The target was the HTH TFE/IIEalpha-type domain of transcription factor E from Staphylothermus marinus. Its site lay mostly on strands that mix basic and hydrophobic side chains, bordered by helices and loops.

Target sequence: MYGEKAKKVLLHIIRSGGIVAEETLGKDIGMKSNEARKILQQLADEAILRYKTGRVGDKTLHLWILNIDQIE

Starting antibody Fv: VH: QVQLVQSGAEVKKPGASVKVSCKGSGYTFTDYAIHWVRQAPGQRLEWIGEITPYRGMTKYNQKFKGRVTLTVDISASTAYMELSSLRSEDTAVYYCAREAYSENAFFLDIWGQGTLVTVSS VL: DVVMTQSPLSLPVTPGEPASISCRSSQSLNDGLRYTFFNWYLQKPGQSPQLLIYGISNRASGVPDRFSGSGSGTDFTLKISRVEAEDVGVYYCMQDRIPPGTFGQGTKVEIK

Here is the predicted structure of the unmutated complex.
Amino acid sequence: MYGEKAKKVLLHIIRSGGIVAEETLGKDIGMKSNEARKILQQLADEAILRYKTGRVGDKTLHLWILNIDQIE
Amino acid sequence: QVQLVQSGAEVKKPGASVKVSCKGSGYTFTDYAIHWVRQAPGQRLEWIGEITPYRGMTKYNQKFKGRVTLTVDISASTAYMELSSLRSEDTAVYYCAREAYSENAFFLDIWGQGTLVTVSS
Amino acid sequence: DVVMTQSPLSLPVTPGEPASISCRSSQSLNDGLRYTFFNWYLQKPGQSPQLLIYGISNRASGVPDRFSGSGSGTDFTLKISRVEAEDVGVYYCMQDRIPPGTFGQGTKVEIK
Repeated sequence: MYGEKAKKVLLHIIRSGGIVAEETLGKDIGMKSNEARKILQQLADEAILRYKTGRVGDKTLHLWILNIDQIE
Repeated sequence: QVQLVQSGAEVKKPGASVKVSCKGSGYTFTDYAIHWVRQAPGQRLEWIGEITPYRGMTKYNQKFKGRVTLTVDISASTAYMELSSLRSEDTAVYYCAREAYSENAFFLDIWGQGTLVTVSS
Repeated sequence: DVVMTQSPLSLPVTPGEPASISCRSSQSLNDGLRYTFFNWYLQKPGQSPQLLIYGISNRASGVPDRFSGSGSGTDFTLKISRVEAEDVGVYYCMQDRIPPGTFGQGTKVEIK
């Protein structure tokens, strides 16, 4: 069910070592932030990604993590 | 001071449900996931699931899926775990724990005091 | 599920002596990805677990430098260079690199 944009997001996550911050993903792959977020959520709904929150200093990061053993 | 404070001990009969609360204080509640872990007498710690309060996203251990529901009340900075269709083997201390992230590592940095749930006929 | 196997399960020690705890995972926790989820927790008598080591080798805030962690793949080790009376309790390894999260059986450290 995933189009070329979802493949682009997933390949970028793999190349990034399996973890990306939502805050930089759209800029890194040339995609609007709300569109990237919807794709990330879709991939997490399929158990391809995990969502986690991380705090670094005063900054909150929204992290999306590849589930290698959950790829079906 | 950062802390997680859980609701008190519960005694339940088989077939009932229990809902344990976990109130966070001293930090921004929506910045951290909450994990639930239990420990039956003489047994190892067992992971139940996690919830991210900001987005309401949950993950469950399949062992418990169908009987466990994790929720949050952001305005109260409180996470809840509800376990239904209780059995005697569900007798355990139930912990909530906050997930943090540093140096590319995830870990459970703050734990609640635990809630004993006893299921007996 | 990833099975975490600790050894020994019981570890009586004399104060001032070193202690070493092994944790083996049934699957490699190294897969080339740039994050970890492997930790050590200490549950002192009558208390909830507390974080001791995160990310395999990083001491949590307030943890003395006599504690160290190491390992990769399937083999992980916690060392206490000189055991003190306050170190008694049950030590657990934990992973959630490969869901679901799983814990070792625990290693009870006690003063003999």

Nothing was measured: all structures and effects on binding were computed predictions. Numbering is sequential along each chain, and antibody residues are labelled heavy or light. Each mutant was built on the baseline, the best design up to that point.

## Mutant 1: heavy 99

Heavy Glu99Tyr was predicted to bind far worse. The glutamate had formed a salt bridge with target Lys52, which a bulky, neutral ring cannot replace. That loss was a plausible cause, but the mutant could not be placed reliably.

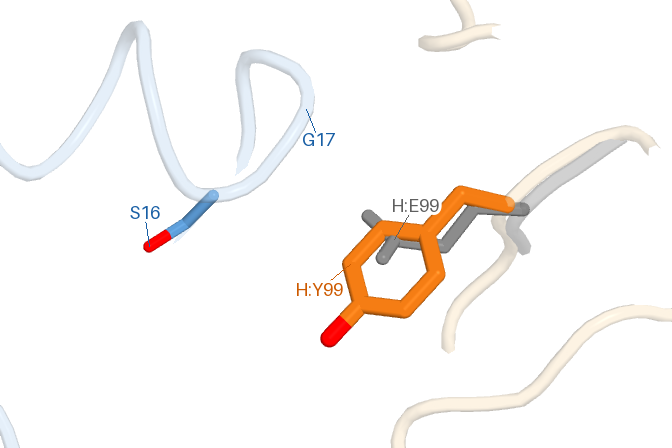
Heavy Glu99Tyr near target Ser16 and Gly17 (blue), with the old binder overlaid on the new pose, old side chain gray and new orange. Here and below, any dashes link polar atoms that lie close in one sampled model; the text goes by what most predictions agree on, which may be fewer bonds.

## Mutant 2: heavy 32, light 97

Heavy Tyr32Asn + light Arg97Asp left the prediction about level. Heavy 32 gave up its packing against target Arg55 and only grazed target Thr53. Light 97 hardly reached target Arg50 with either charge, perhaps explaining why the reversal was tolerated.

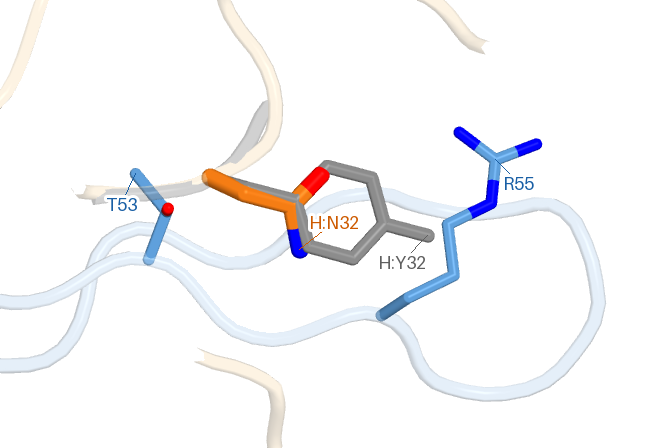
Heavy Tyr32Asn with target Thr53 and Arg55.

## Mutant 3: heavy 52

Heavy Thr52Ala was computed to be neutral. Alanine still rested against target Tyr51, suggesting that threonine's hydroxyl and extra bulk added little.

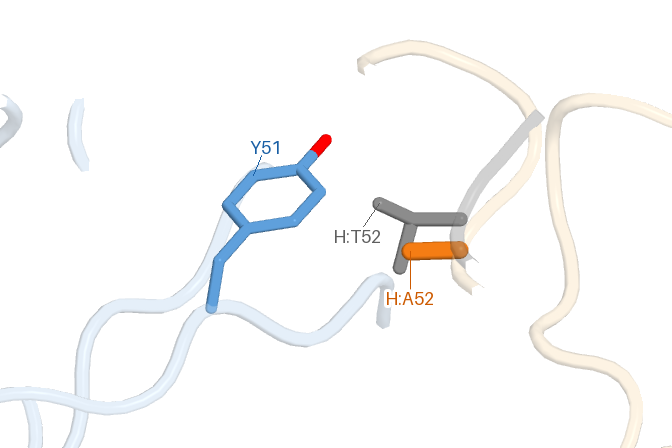
Heavy Thr52Ala beside target Tyr51.

## Mutant 4: heavy 106

Heavy Phe106Trp came out ahead in the prediction and became the baseline. Tryptophan kept the packing on target Ile19, Lys52, Leu63 and Ile65 and added a hydrogen bond to the backbone of target Thr53. Its indole offers a broader face and an NH donor, which probably suited this hydrophobic patch beside an accessible backbone.

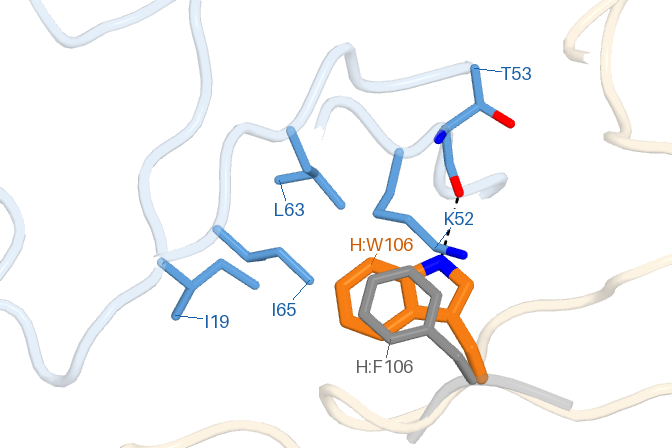
Heavy Phe106Trp among target Ile19, Lys52, Thr53, Leu63 and Ile65.

## Mutant 5: heavy 31

Heavy Asp31Tyr matched the baseline in silico. Tyrosine lay against target Arg55 but lost the salt bridge to it and the hydrogen bond to target Thr60. Ring packing may have compensated.

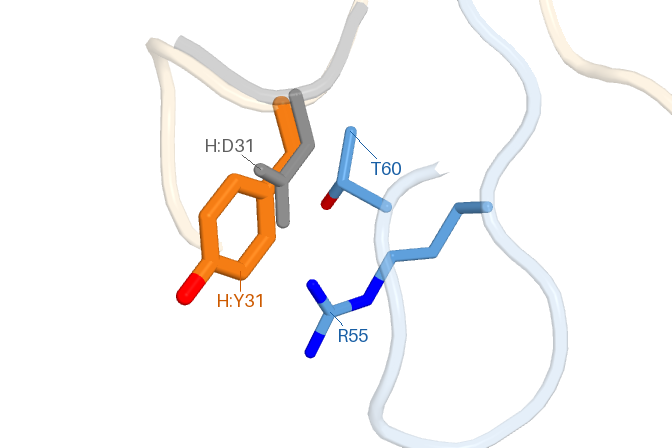
Heavy Asp31Tyr with target Arg55 and Thr60.

## Mutant 6: light 34 and 97

Light Arg34Asn + light Arg97Phe was expected to help slightly, and both edits were carried forward. Light 34 kept its backbone hydrogen bond with target Gly17, while the backbone of light 97 gained one to target Arg50. Removing positive charge near a basic site may also have helped, though neither edit was tested alone.

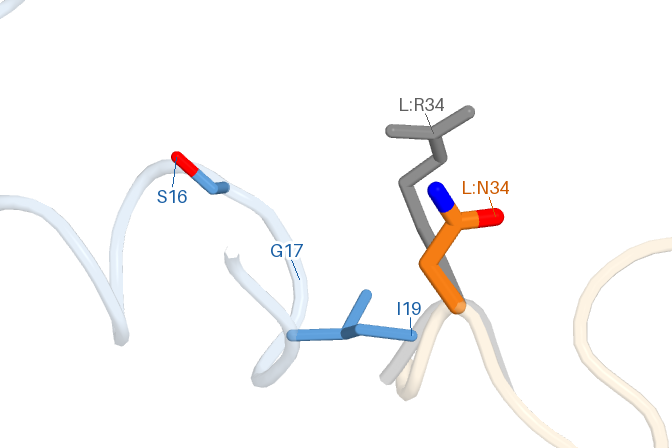
Light Arg34Asn with target Ser16, Gly17 and Ile19.

## Mutant 7: heavy 31

Heavy Asp31Gln made little predicted difference. A hydrogen bond replaced the salt bridge to target Arg55, again suggesting that a negative charge was optional here.

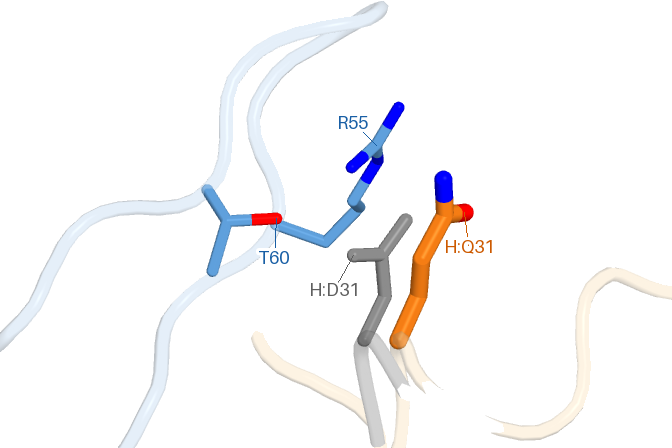
Heavy Asp31Gln with target Arg55 and Thr60.

## Mutant 8: light 98

With light Ile98Tyr, predicted binding held steady. Isoleucine had touched target Ile68 and Asp69, whereas the larger ring lay against only the aspartate.

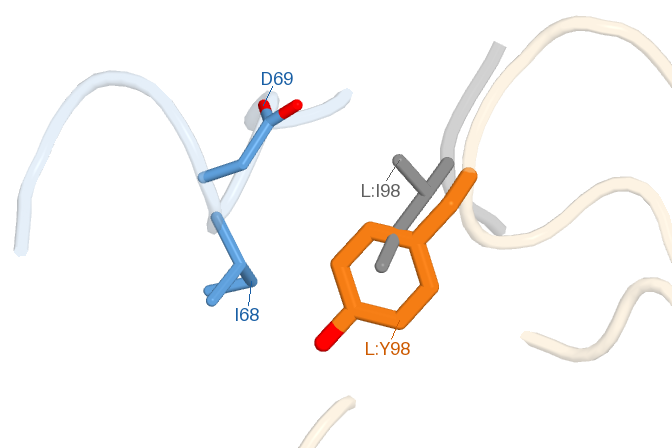
Light Ile98Tyr beside target Ile68 and Asp69.

## Mutant 9: light 34

Light Asn34Leu came out level in the prediction. Packing and hydrogen bonding with target Gly17 both survived. That bond joined two backbones, which probably explained the indifference to side-chain polarity.

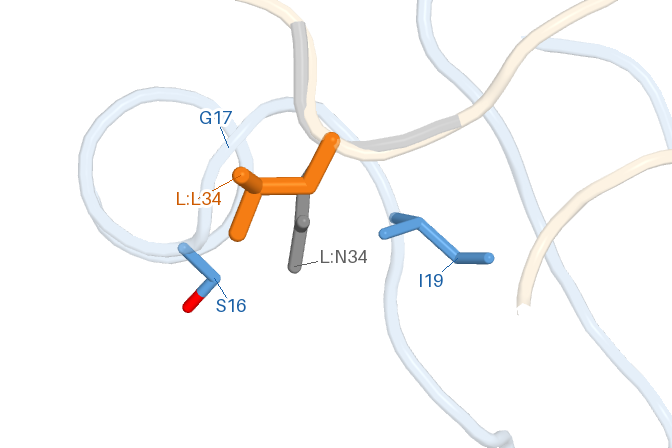
Light Asn34Leu with target Ser16, Gly17 and Ile19.

## Mutant 10: heavy 106, light 34 and 37

Heavy Trp106Phe + light Asn34Arg + light Phe37Pro was computed to be neutral. Heavy 106 stayed on the hydrophobic patch but lost its hydrogen bond to target Thr53. Light 34 still held target Gly17, and proline abandoned the packing on target Arg50, Lys52 and Ile65. The contacts did not clearly explain why these losses cost so little.

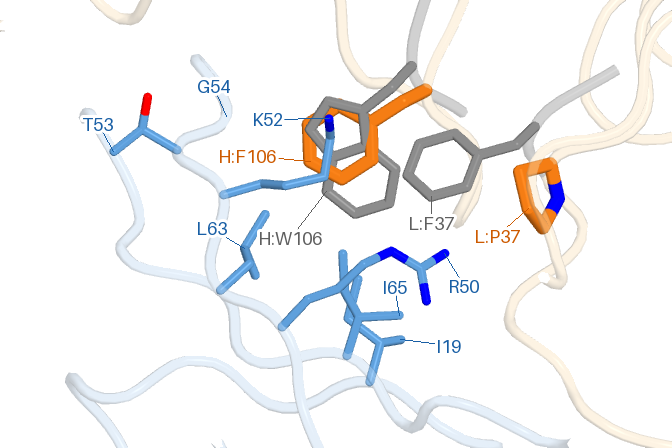
Heavy Trp106Phe and light Phe37Pro near target Arg50, Lys52, Thr53 and Ile65.

## Mutant 11: heavy 52, 57 and 59

Heavy Thr52Val + heavy Met57Phe + heavy Lys59Thr was expected neither to help nor to hurt. Valine settled against target Tyr51, phenylalanine spanned target Gln41, Tyr51 and Trp64, and threonine removed a positive charge near target Arg50. Lost packing of heavy Asp31 and Tyr32 on target Arg55 may have offset these apparent gains.

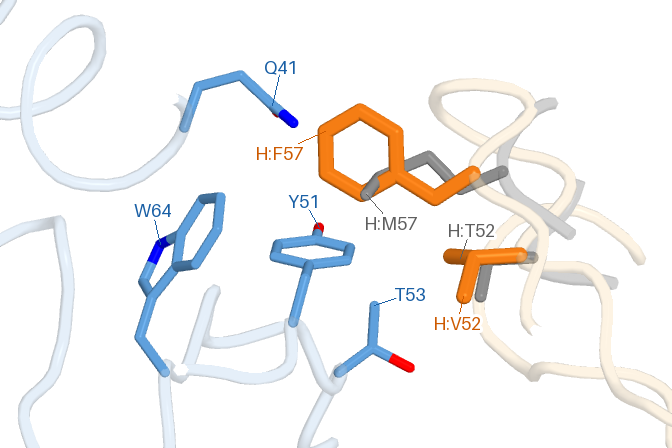
Heavy Met57Phe and heavy Thr52Val with target Gln41, Tyr51, Thr53 and Trp64.

## Mutant 12: light 37

Light Phe37Gln performed like the baseline in silico. The ring had contacted target Arg50, Lys52 and Ile65, while glutamine merely brushed the arginine. Despite its central location, the ring appeared dispensable.

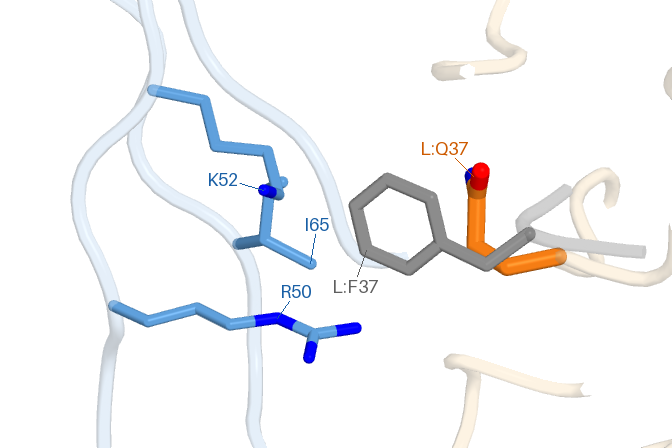
Light Phe37Gln with target Arg50, Lys52 and Ile65.

## Mutant 13: heavy 54, light 34 and 37

Heavy Tyr54Glu + light Asn34Arg + light Phe37Pro outperformed the baseline in silico and replaced it. Glutamate exchanged packing on target His62 for a hydrogen bond. Arginine added hydrogen bonds to the backbone of target Ser16 and Ile19. Proline made no lasting contact, but light Asp96 gained a salt bridge to target Lys52, possibly using the vacated space. Heavy Trp106 lost its bond to target Thr53.

The same light edits had appeared in mutant 10, which pointed toward heavy Glu54. That mutant also lacked heavy Trp106, however, so the credit remained unassigned.

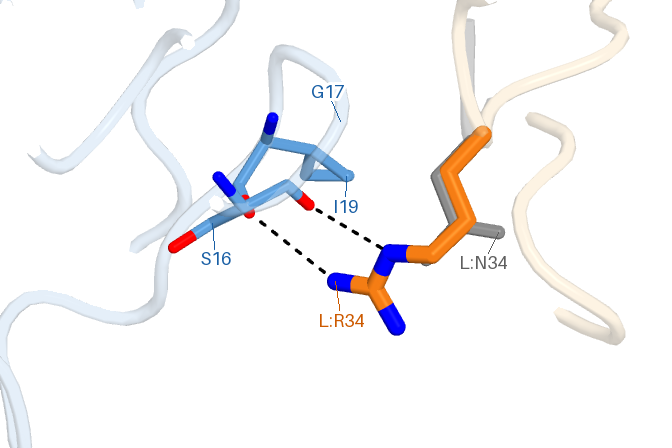
Light Asn34Arg with target Ser16, Gly17 and Ile19.

## Mutant 14: heavy 31 and 106

Heavy Asp31Ser + heavy Trp106Tyr was computed to be strongly unfavorable. Serine traded the salt bridge to target Arg55 for a hydrogen bond, and tyrosine covered the hydrophobic patch and bonded to the backbone of target Thr53. Elsewhere, light Tyr35 lost its bond to the backbone of target Leu66. A hydroxyl among nonpolar residues may have been costly, but the contacts did not explain so large a drop.

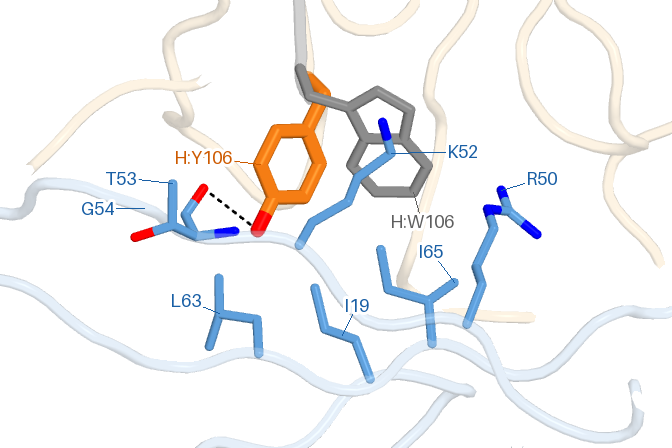
Heavy Trp106Tyr among target Lys52, Thr53, Leu63 and Ile65.

## Mutant 15: heavy 31, light 97

The prediction barely moved for heavy Asp31Tyr + light Phe97Leu. Tyrosine again lay against target Arg55 without the aspartate's polar bonds. Leucine reached target Ile68 and kept the backbone bond to target Arg50, which evidently needed no aromatic ring.

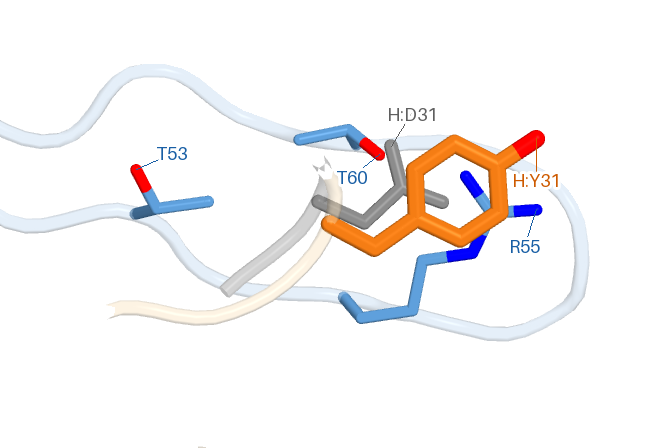
Heavy Asp31Tyr with target Thr53, Arg55 and Thr60.

## Mutant 16: heavy 31 and 101, light 96

Heavy Asp31Ser + heavy Tyr101Trp + light Asp96Trp came out far behind in the prediction. Heavy Trp101 gained packing on target Lys52 and Ile65 and a bond to the backbone of target Thr53. However, light 96 lost its salt bridges to target Arg50 and Lys52, and heavy 31 its bridge to target Arg55. Lost charge pairing was a likely cause, although heavy Ser31, shared with mutant 14, could have hurt in its own right.

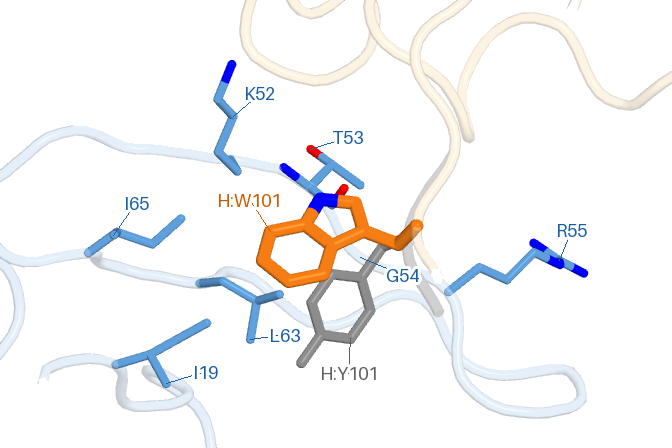
Heavy Tyr101Trp among target Ile19, Lys52, Thr53, Gly54, Leu63 and Ile65.

## Mutant 17: heavy 54 and 106, light 98

Heavy Glu54Tyr + heavy Trp106Phe + light Ile98Val was predicted to bind worse. Heavy 54 lost hold of target His62, and neighboring heavy Arg55 lost its salt bridge to target Glu22. Phenylalanine still covered the hydrophobic patch, and valine still touched target Ile68 and Asp69. The two heavy reversions seemed the likelier causes, though neither was isolated here.

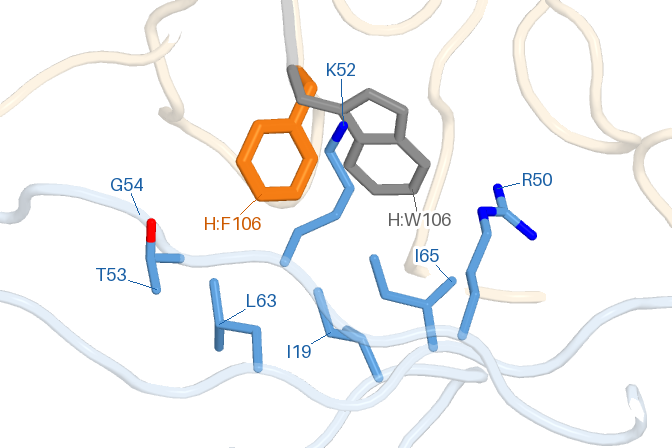
Heavy Trp106Phe among target Lys52, Thr53, Gly54, Leu63 and Ile65.

## The resulting design

Mutant 13 was the best overall and was predicted to bind far better than the start, with moderate confidence in its modelled interface. It carried heavy Tyr54Glu + heavy Phe106Trp + light Phe37Pro + light Arg97Phe, light 34 having returned to arginine.

Final sequence: VH: QVQLVQSGAEVKKPGASVKVSCKGSGYTFTDYAIHWVRQAPGQRLEWIGEITPERGMTKYNQKFKGRVTLTVDISASTAYMELSSLRSEDTAVYYCAREAYSENAWFLDIWGQGTLVTVSS VL: DVVMTQSPLSLPVTPGEPASISCRSSQSLNDGLRYTPFNWYLQKPGQSPQLLIYGISNRASGVPDRFSGSGSGTDFTLKISRVEAEDVGVYYCMQDFIPPGTFGQGTKVEIK

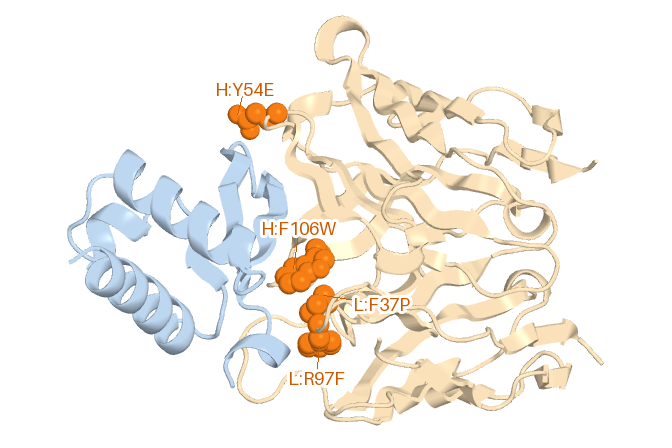
The final complex, with the target pale blue, the binder pale orange and side chains that differ from the start as orange spheres.

## What the predictions favored

The predictions favored acidic side chains around target Lys52, supplied by heavy Glu50, heavy Glu99 and light Asp96, the last also pairing with target Arg50. Beside them, the aromatics heavy Tyr101, heavy Trp106 and light Tyr35 covered target Ile19, Leu63 and Ile65. Tryptophan at heavy 106 was the only edit computed to help on its own. At the margins, the best design used heavy Glu54 to hydrogen-bond with target His62 and light Arg34 to grip the backbone around target Gly17, though these were favored only as part of a combination.

Heavy 52 and light 34, 37, 97 and 98 tolerated the alternatives tried in at least one setting, and heavy 31 accepted tyrosine or glutamine. Larger rings at heavy 57 or light 98 brought no predicted gain. The clearest thing to avoid was tyrosine in place of heavy Glu99. Combinations of heavy Ser31 with heavy Tyr106, or with heavy Trp101 and light Trp96, were also strongly disfavored, so the predictions supported keeping the acids around target Lys52 intact before adding more packing.